Mutating a nanobody against a Saprospiraceae sporulation protein

The target was a sporulation protein from a Saprospiraceae bacterium, possibly a single domain of it. The binding site lay across several strands and their neighboring loops, where isoleucines sat among charged side chains.

Target sequence: MFGQIKRMLGIEGVKIDVEVNQPVKLSTGMASGKVRLITIMDSEVTNINIRIIEKYHRGRKKDKLIDEYNVGSMDLNEGFSLKKDEIIEIPFELPFKYYQSEMDKIQDKNFLAAGIVKMAKFIKGVKSEYRIEAEAIVKGTKLNPVSKKDILVQS

Starting nanobody sequence: QVQLQESGGGLVQPGGSLRLSCTASESISNIYIMGWYRQISGKERELVARIYIYFDLIDYSDSVKGRFTITRDNTKNTVYLQMNSLKRGDTAVYYCNAKVNVNGKTEQIWGQGTQVTVSS

Here is the predicted structure of the unmutated complex.
Amino acid sequence: MFGQIKRMLGIEGVKIDVEVNQPVKLSTGMASGKVRLITIMDSEVTNINIRIIEKYHRGRKKDKLIDEYNVGSMDLNEGFSLKKDEIIEIPFELPFKYYQSEMDKIQDKNFLAAGIVKMAKFIKGVKSEYRIEAEAIVKGTKLNPVSKKDILVQS
Amino acid sequence: QVQLQESGGGLVQPGGSLRLSCTASESISNIYIMGWYRQISGKERELVARIYIYFDLIDYSDSVKGRFTITRDNTKNTVYLQMNSLKRGDTAVYYCNAKVNVNGKTEQIWGQGTQVTVSS
């Protein structure tokens, strides 16, 4: 009885973990890694969604604003059964979009301009952080399992 | 093959405590479940406690909940079983177990076992 309630609430059942090969190089436009799934009770998974979220910070201190953008997503639309205590590992390659500002374009042209642009970004308080999210769509649960990981992105 | 080294068994009075440890060989990079089973004389081997690596889940048998605690030290590839409020019914051989994923196949690795005896 208590185990049925835990499954409905997503407490006991399918778990997902996402691992990303790091650092992610912006020039490739690609994040690669794997998802791992395990379950405490036999379950059916109908889909896995993987997405990269850019958390864009602008402003400073009390004027700080944060926006989130989906910069790439994919679905692994193969349904499968997941047996108790067995692990499934699925590799993925996820293309994502990197938006280059006008300052970034100037920065790429020469290293002296890059120094000036880097200082201007620091003064404006602009930065981006990235995370990956993996979600498994599981039959019979109200709350699908999700793994979220911050990712290190380099140019 | 993976090697599991167990320690910490022994003789203890009812109400006492013991701490078991199990260290997996450094060559293991693909363990996803690690924990402890026991075999009470005349019975089949049964789950005691286990940790699901990567997923922050711990599973205890009902008979040990609230008395036993399993913990893991990632830096040493080691799990510990703290056994408190021991009862005569906890007398058994305790086995470390690891489940590993080898090219999509689940394999189990067993320790040699360590005797725990609860007697006055």

Residues are numbered sequentially along each chain, without an antibody numbering scheme. All structures and binding outcomes here were computational predictions, and none was measured.

On the target, the strands contributed Lys15, Ile16, Asp17, Arg36, Leu37, Ile38, Ile88 and Glu89, while the loops contributed Ile40, Asp85, Glu86 and Ile87. The starting nanobody met this surface with Tyr32 and Ile33 in CDR1, Arg50, Tyr52, Tyr54, Phe55 and Leu57 in CDR2, and Asn101 in CDR3. Each variant was built on the running best, initially the starting design, and compared with it.

The first variant, F55R in CDR2, gave a large predicted loss. Phe55 had lain across the target's Lys15, Ile16, Asp17, Arg36, Leu37 and Ile38, whereas the arginine variant could not be placed reliably. A flat, nonpolar ring probably suited this patch better than a flexible, charged chain.

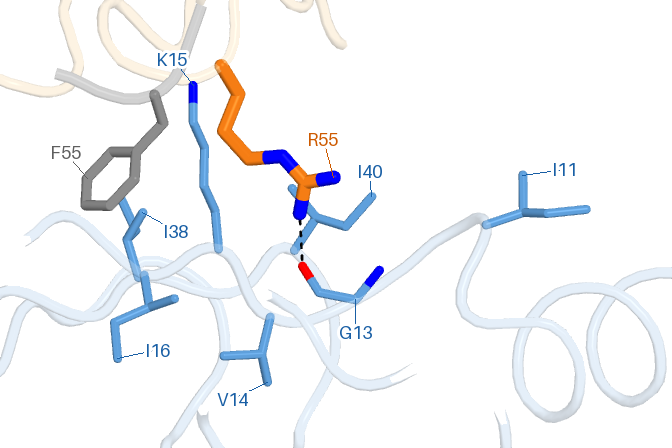
F55R near target Lys15, Ile16, Ile38 and Ile40, with the old side chain in gray, the new one in orange and target residues in blue. The close-ups each come from a single predicted structure, whose polar contacts are dashed; the text goes by what most predictions agree on, which may be fewer bonds.

N101R in CDR3 left the ranking about the same. Asn101 had touched the target's Ile87, and arginine kept that contact while adding a salt bridge to Glu89. An exposed charge pair may barely repay the cost of shedding water, and the mutation was not kept.

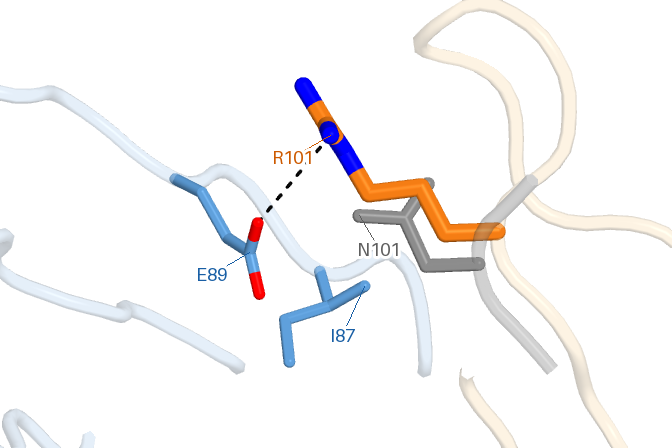
N101R with target Ile87 and Glu89.

Together, L57P in CDR2 and N101G were strongly disfavored by the calculation. The original side chains had rested on the target's Lys15 and Ile87, respectively, and the variant had no dependable bound model. Proline restricts a backbone and glycine loosens it, so either could have disturbed its loop.

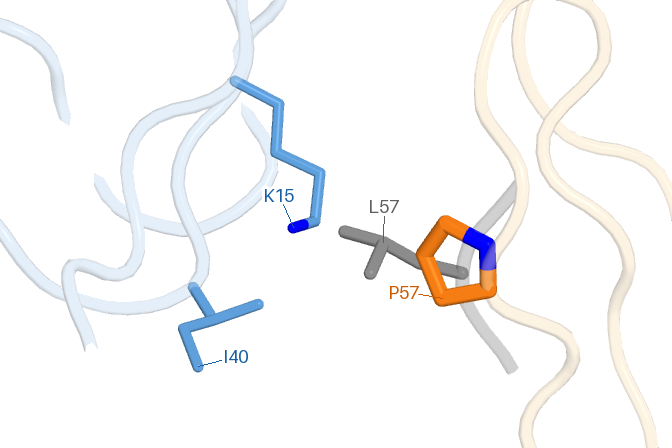
L57P with target Lys15 and Ile40.

Y54H in CDR2 ranked lower. Tyr54 had packed against the target's Asp17 and Arg36, but the histidine variant's position was too uncertain to read contacts from. Its smaller, more polar ring may have covered that pair less well.

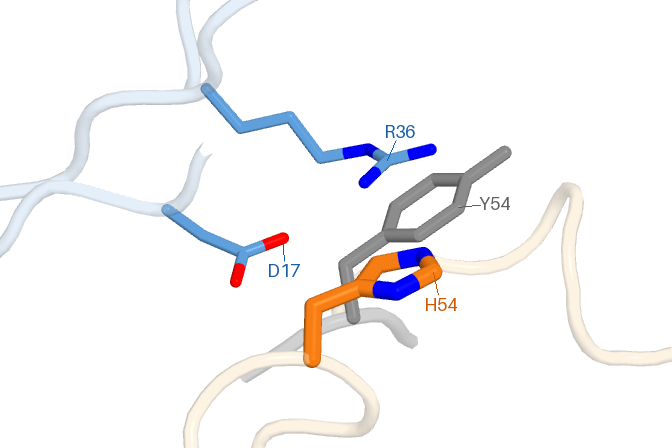
Y54H with target Asp17 and Arg36.

The pair L57F and N101Y was predicted to strengthen binding. Phe57 kept the contact with the target's Lys15 and reached Ile40, while Tyr101 extended from Ile87 to Glu89. The nanobody's Phe55 also gained contact with Ile87. Larger rings plausibly buried more surface, although neither mutation could be credited alone. This variant became the running best.

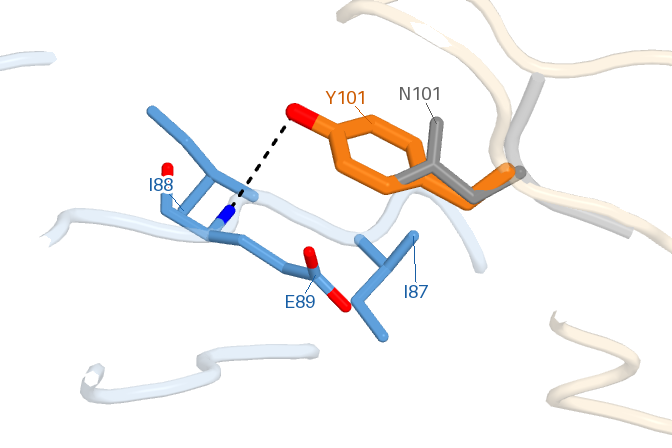
N101Y with target Ile87, Ile88 and Glu89.

Y54A was predicted to bind much more weakly. Alanine hardly reached the target's Asp17 and Arg36, and the neighboring Phe55 lost its contact with Ile87. The tyrosine ring may therefore have both covered the target and supported its neighbor.

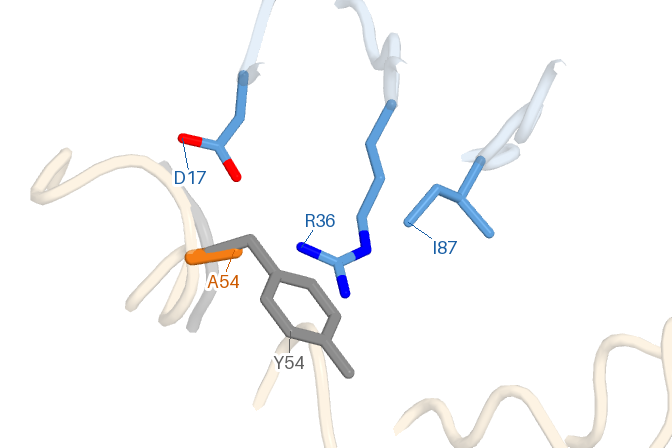
Y54A with target Asp17, Arg36 and Ile87.

F55G also produced a large predicted loss. The ring's broad contact, from the target's Lys15 across Ile38 to Ile87, gave way to a complex that could not be modelled with confidence. As with arginine, the likely cause was the loss of a wide nonpolar surface.

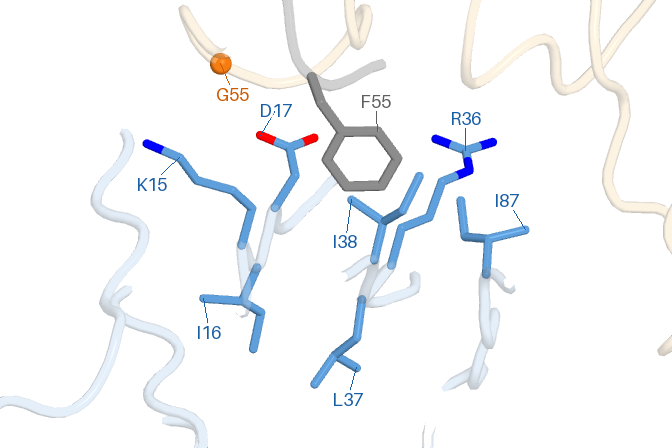
F55G with target Lys15, Ile16, Asp17, Arg36, Leu37, Ile38 and Ile87.

The calculation disfavored Y52D in CDR2. Tyr52 had packed on the target's Ile38 and Ile40 and hydrogen-bonded to Asp85, but aspartate kept only the Ile38 contact. The nanobody's Phe55 also lost touch with Arg36 and Ile87. A new salt bridge from nanobody Asp59 to target Lys84 apparently could not compensate.

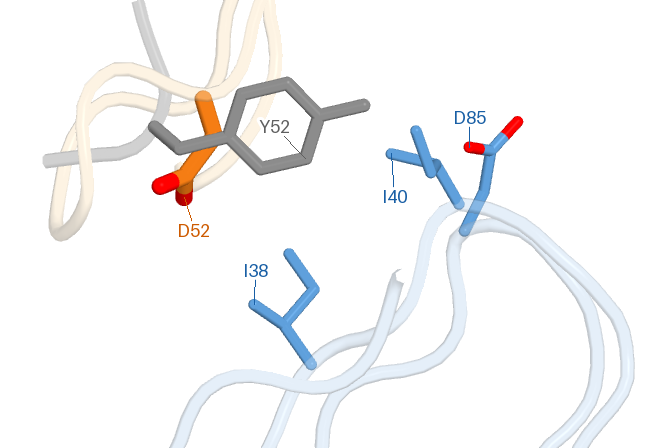
Y52D with target Ile38, Ile40 and Asp85.

Y54K was predicted to weaken binding. Lysine still lay against the target's Arg36 but no longer touched Asp17. Repulsion between the two positive charges probably added to the cost of losing the ring.

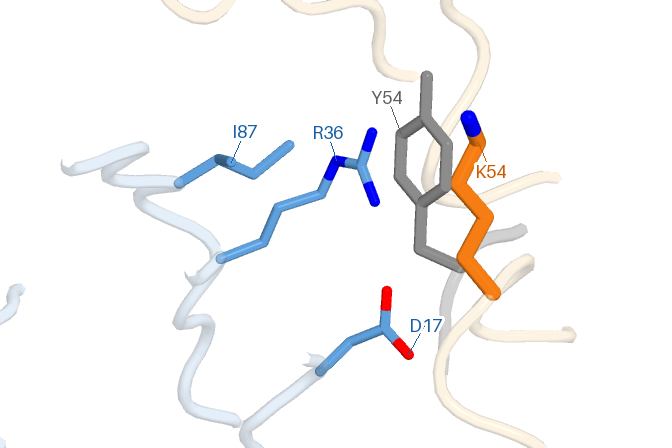
Y54K with target Asp17, Arg36 and Ile87.

T106N in CDR3 brought a predicted gain. Threonine had only grazed the target's Ile87, whereas asparagine packed against Glu86 and Ile87 and hydrogen-bonded to the Ile87 backbone. Its amide, reaching farther than threonine's hydroxyl, seemed well suited to this exposed stretch of main chain. The nanobody's Asn30 also gained a hydrogen bond to Glu89. The mutation joined L57F and N101Y in the running best.

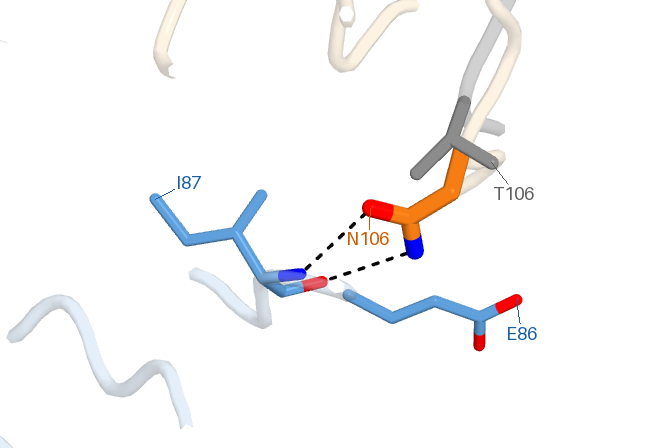
T106N with target Glu86 and Ile87.

Combining Y54K with Y101L ranked lower. Lys54 again sat beside the target's Arg36, giving up the tyrosine's contacts with Asp17 and Ile87. Leu101 kept Ile87 and Glu89 but missed Ile88, which Tyr101 had reached in the running best. Hydrogen bonds from the nanobody's Asn30 and Tyr32 also disappeared. Since Y54K had already been disfavored alone, leucine's share was unclear.

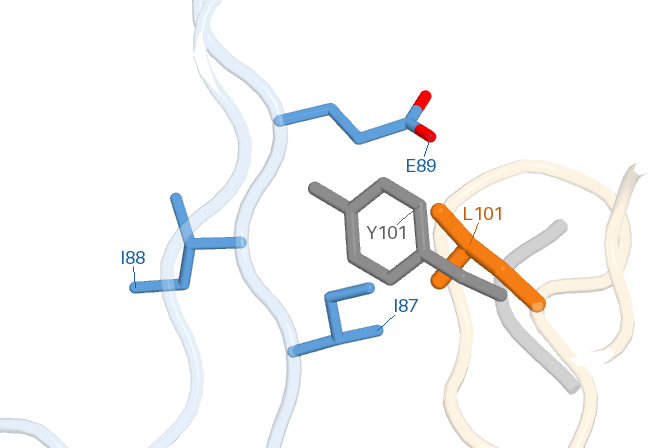
Y101L with target Ile87, Ile88 and Glu89.

With Y54D, the predicted loss was large. Aspartate formed a salt bridge with the target's Arg36, but it gave up the ring's packing and lay near the like-charged Glu19. The bond from nanobody Asn30 to Glu89 was lost too. Neither charge had worked here, suggesting that coverage mattered more than charge pairing.

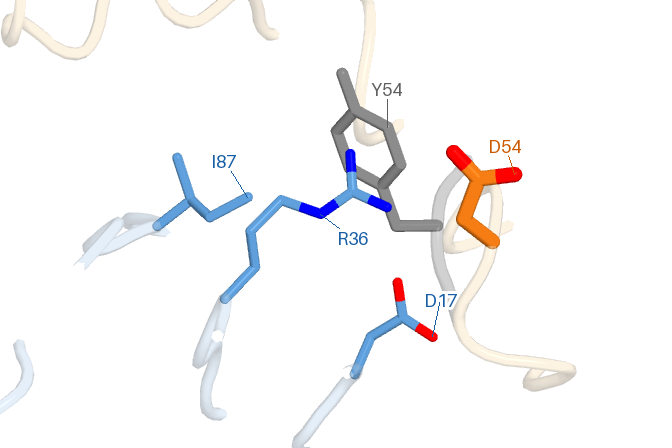
Y54D with target Asp17, Arg36 and Ile87.

I33L in CDR1, together with Y54I, was predicted to bind more weakly. Residue 33 shifted from the target's Ile38 to Asp85, and Ile54 kept Asp17 and Arg36 but lost Ile87. The nanobody's Phe55 lost Ile87 as well, and Asn30 lost its hydrogen bond. A branched chain may have been a poor substitute for the ring, though the two mutations' effects were not separated.

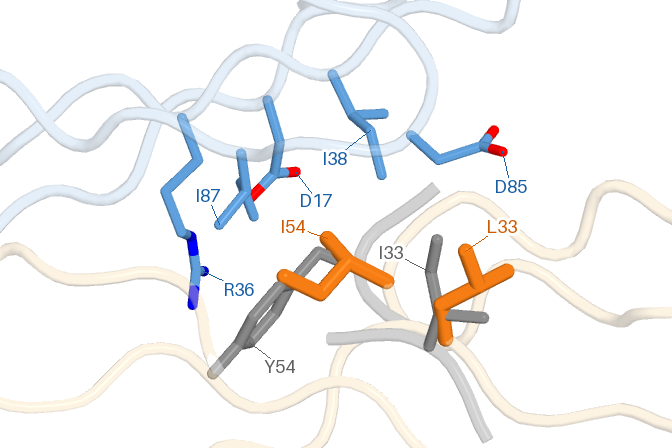
Y54I and I33L with target Asp17, Arg36, Ile38, Asp85 and Ile87.

N30K in CDR1 was disfavored. Asn30 had hydrogen-bonded to the target's Glu89, while lysine made no lasting contact despite its complementary charge. The short amide may simply have fitted this spot better.

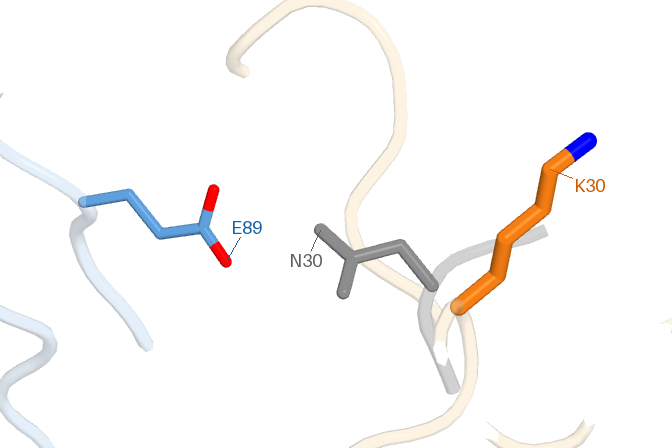
N30K with target Glu89.

I33M made no appreciable difference to the ranking. Like leucine, methionine traded contact with the target's Ile38 for Asp85. That shift thus seemed tolerable, hinting that Y54I had caused the earlier pair's loss. The running best kept Ile33.

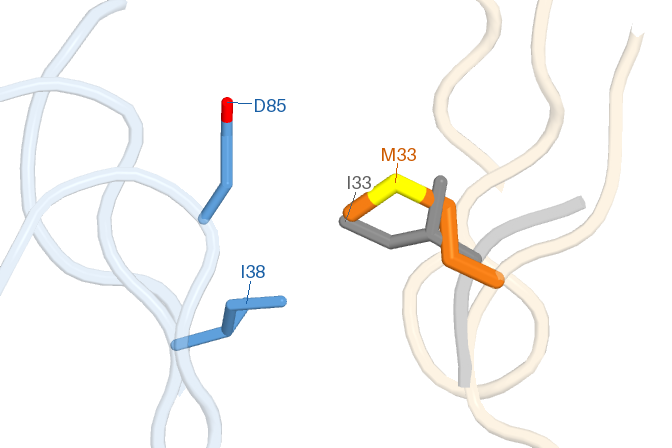
I33M with target Ile38 and Asp85.

Y32R in CDR1, paired with F55V, gave a predicted loss. Arg32 kept the target's Ile87 and formed a salt bridge with Glu89, but it lost Ile38 and the hydrogen bond to the Asp85 backbone, and it approached the positive Arg36. Val55 retained only Lys15. The nanobody's Tyr101 gained a hydrogen bond to the Glu89 backbone, while Asn30 and Tyr52 lost theirs. Removing either ring could have accounted for the result.

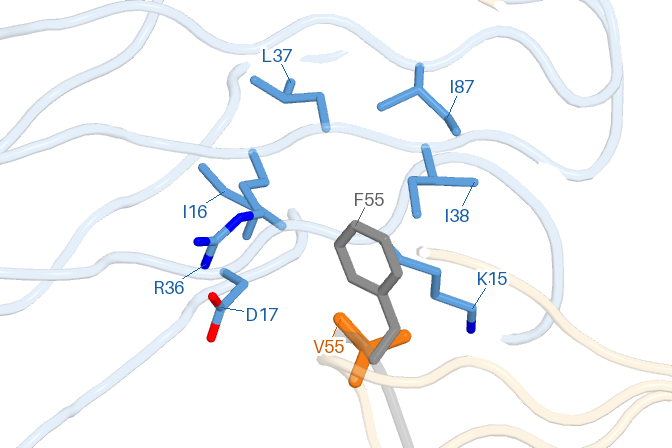
F55V with target Lys15, Ile16, Asp17, Arg36, Leu37, Ile38 and Ile87.

Y54F with Y101S ranked about level with the running best. Phe54 still covered the target's Asp17 and Arg36, though not Ile87. Ser101 barely reached Ile87 and Glu89, and the nanobody's Asn30 lost its hydrogen bond. The thinner contacts did not explain the unchanged ranking. Unless the mutations offset each other, neither the hydroxyl at 54 nor the ring at 101 was essential. Neither mutation was carried forward.

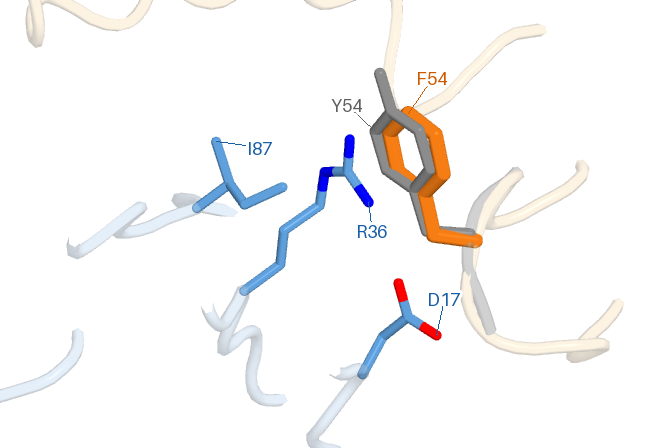
Y54F with target Asp17, Arg36 and Ile87.

The overall best design carried L57F, N101Y and T106N. It ranked far higher than the start, and its predicted interface was of moderate confidence.

Final nanobody sequence: QVQLQESGGGLVQPGGSLRLSCTASESISNIYIMGWYRQISGKERELVARIYIYFDFIDYSDSVKGRFTITRDNTKNTVYLQMNSLKRGDTAVYYCNAKVYVNGKNEQIWGQGTQVTVSS

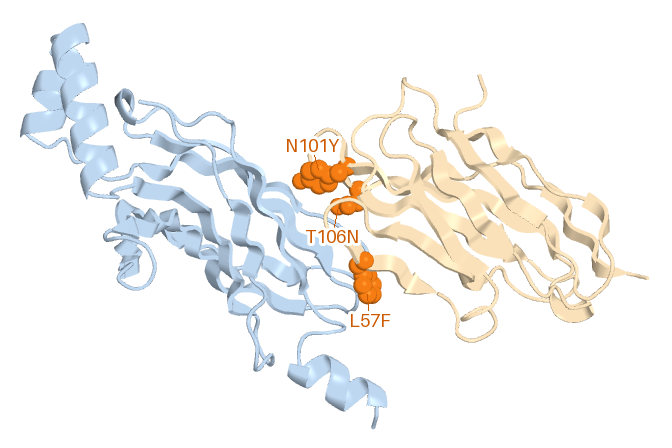
The final complex, with the target in pale blue, the nanobody in pale orange and the side chains that differ from the start as orange spheres.

For this target, the predictions favored an aromatic core in CDR2. They called for phenylalanine at nanobody position 55 over the strands around target Ile38, tyrosine or possibly phenylalanine at 54 over Asp17 and Arg36, and tyrosine at 52 to cover Ile38 and Ile40 while bonding to Asp85. The nanobody's Tyr32 and Arg50 also engaged Asp85, although neither was tested alone.

Around that core, the calculation favored asparagine at nanobody position 106 against the target's Ile87 backbone, and asparagine over lysine at 30 beside Glu89. Rings at 57 and 101 were favored as a pair, though 101 appeared permissive, and 33 tolerated methionine. The predictions argued against shrinking or charging the core rings, against combining proline at 57 with glycine at 101, and against giving up broad packing for a salt bridge.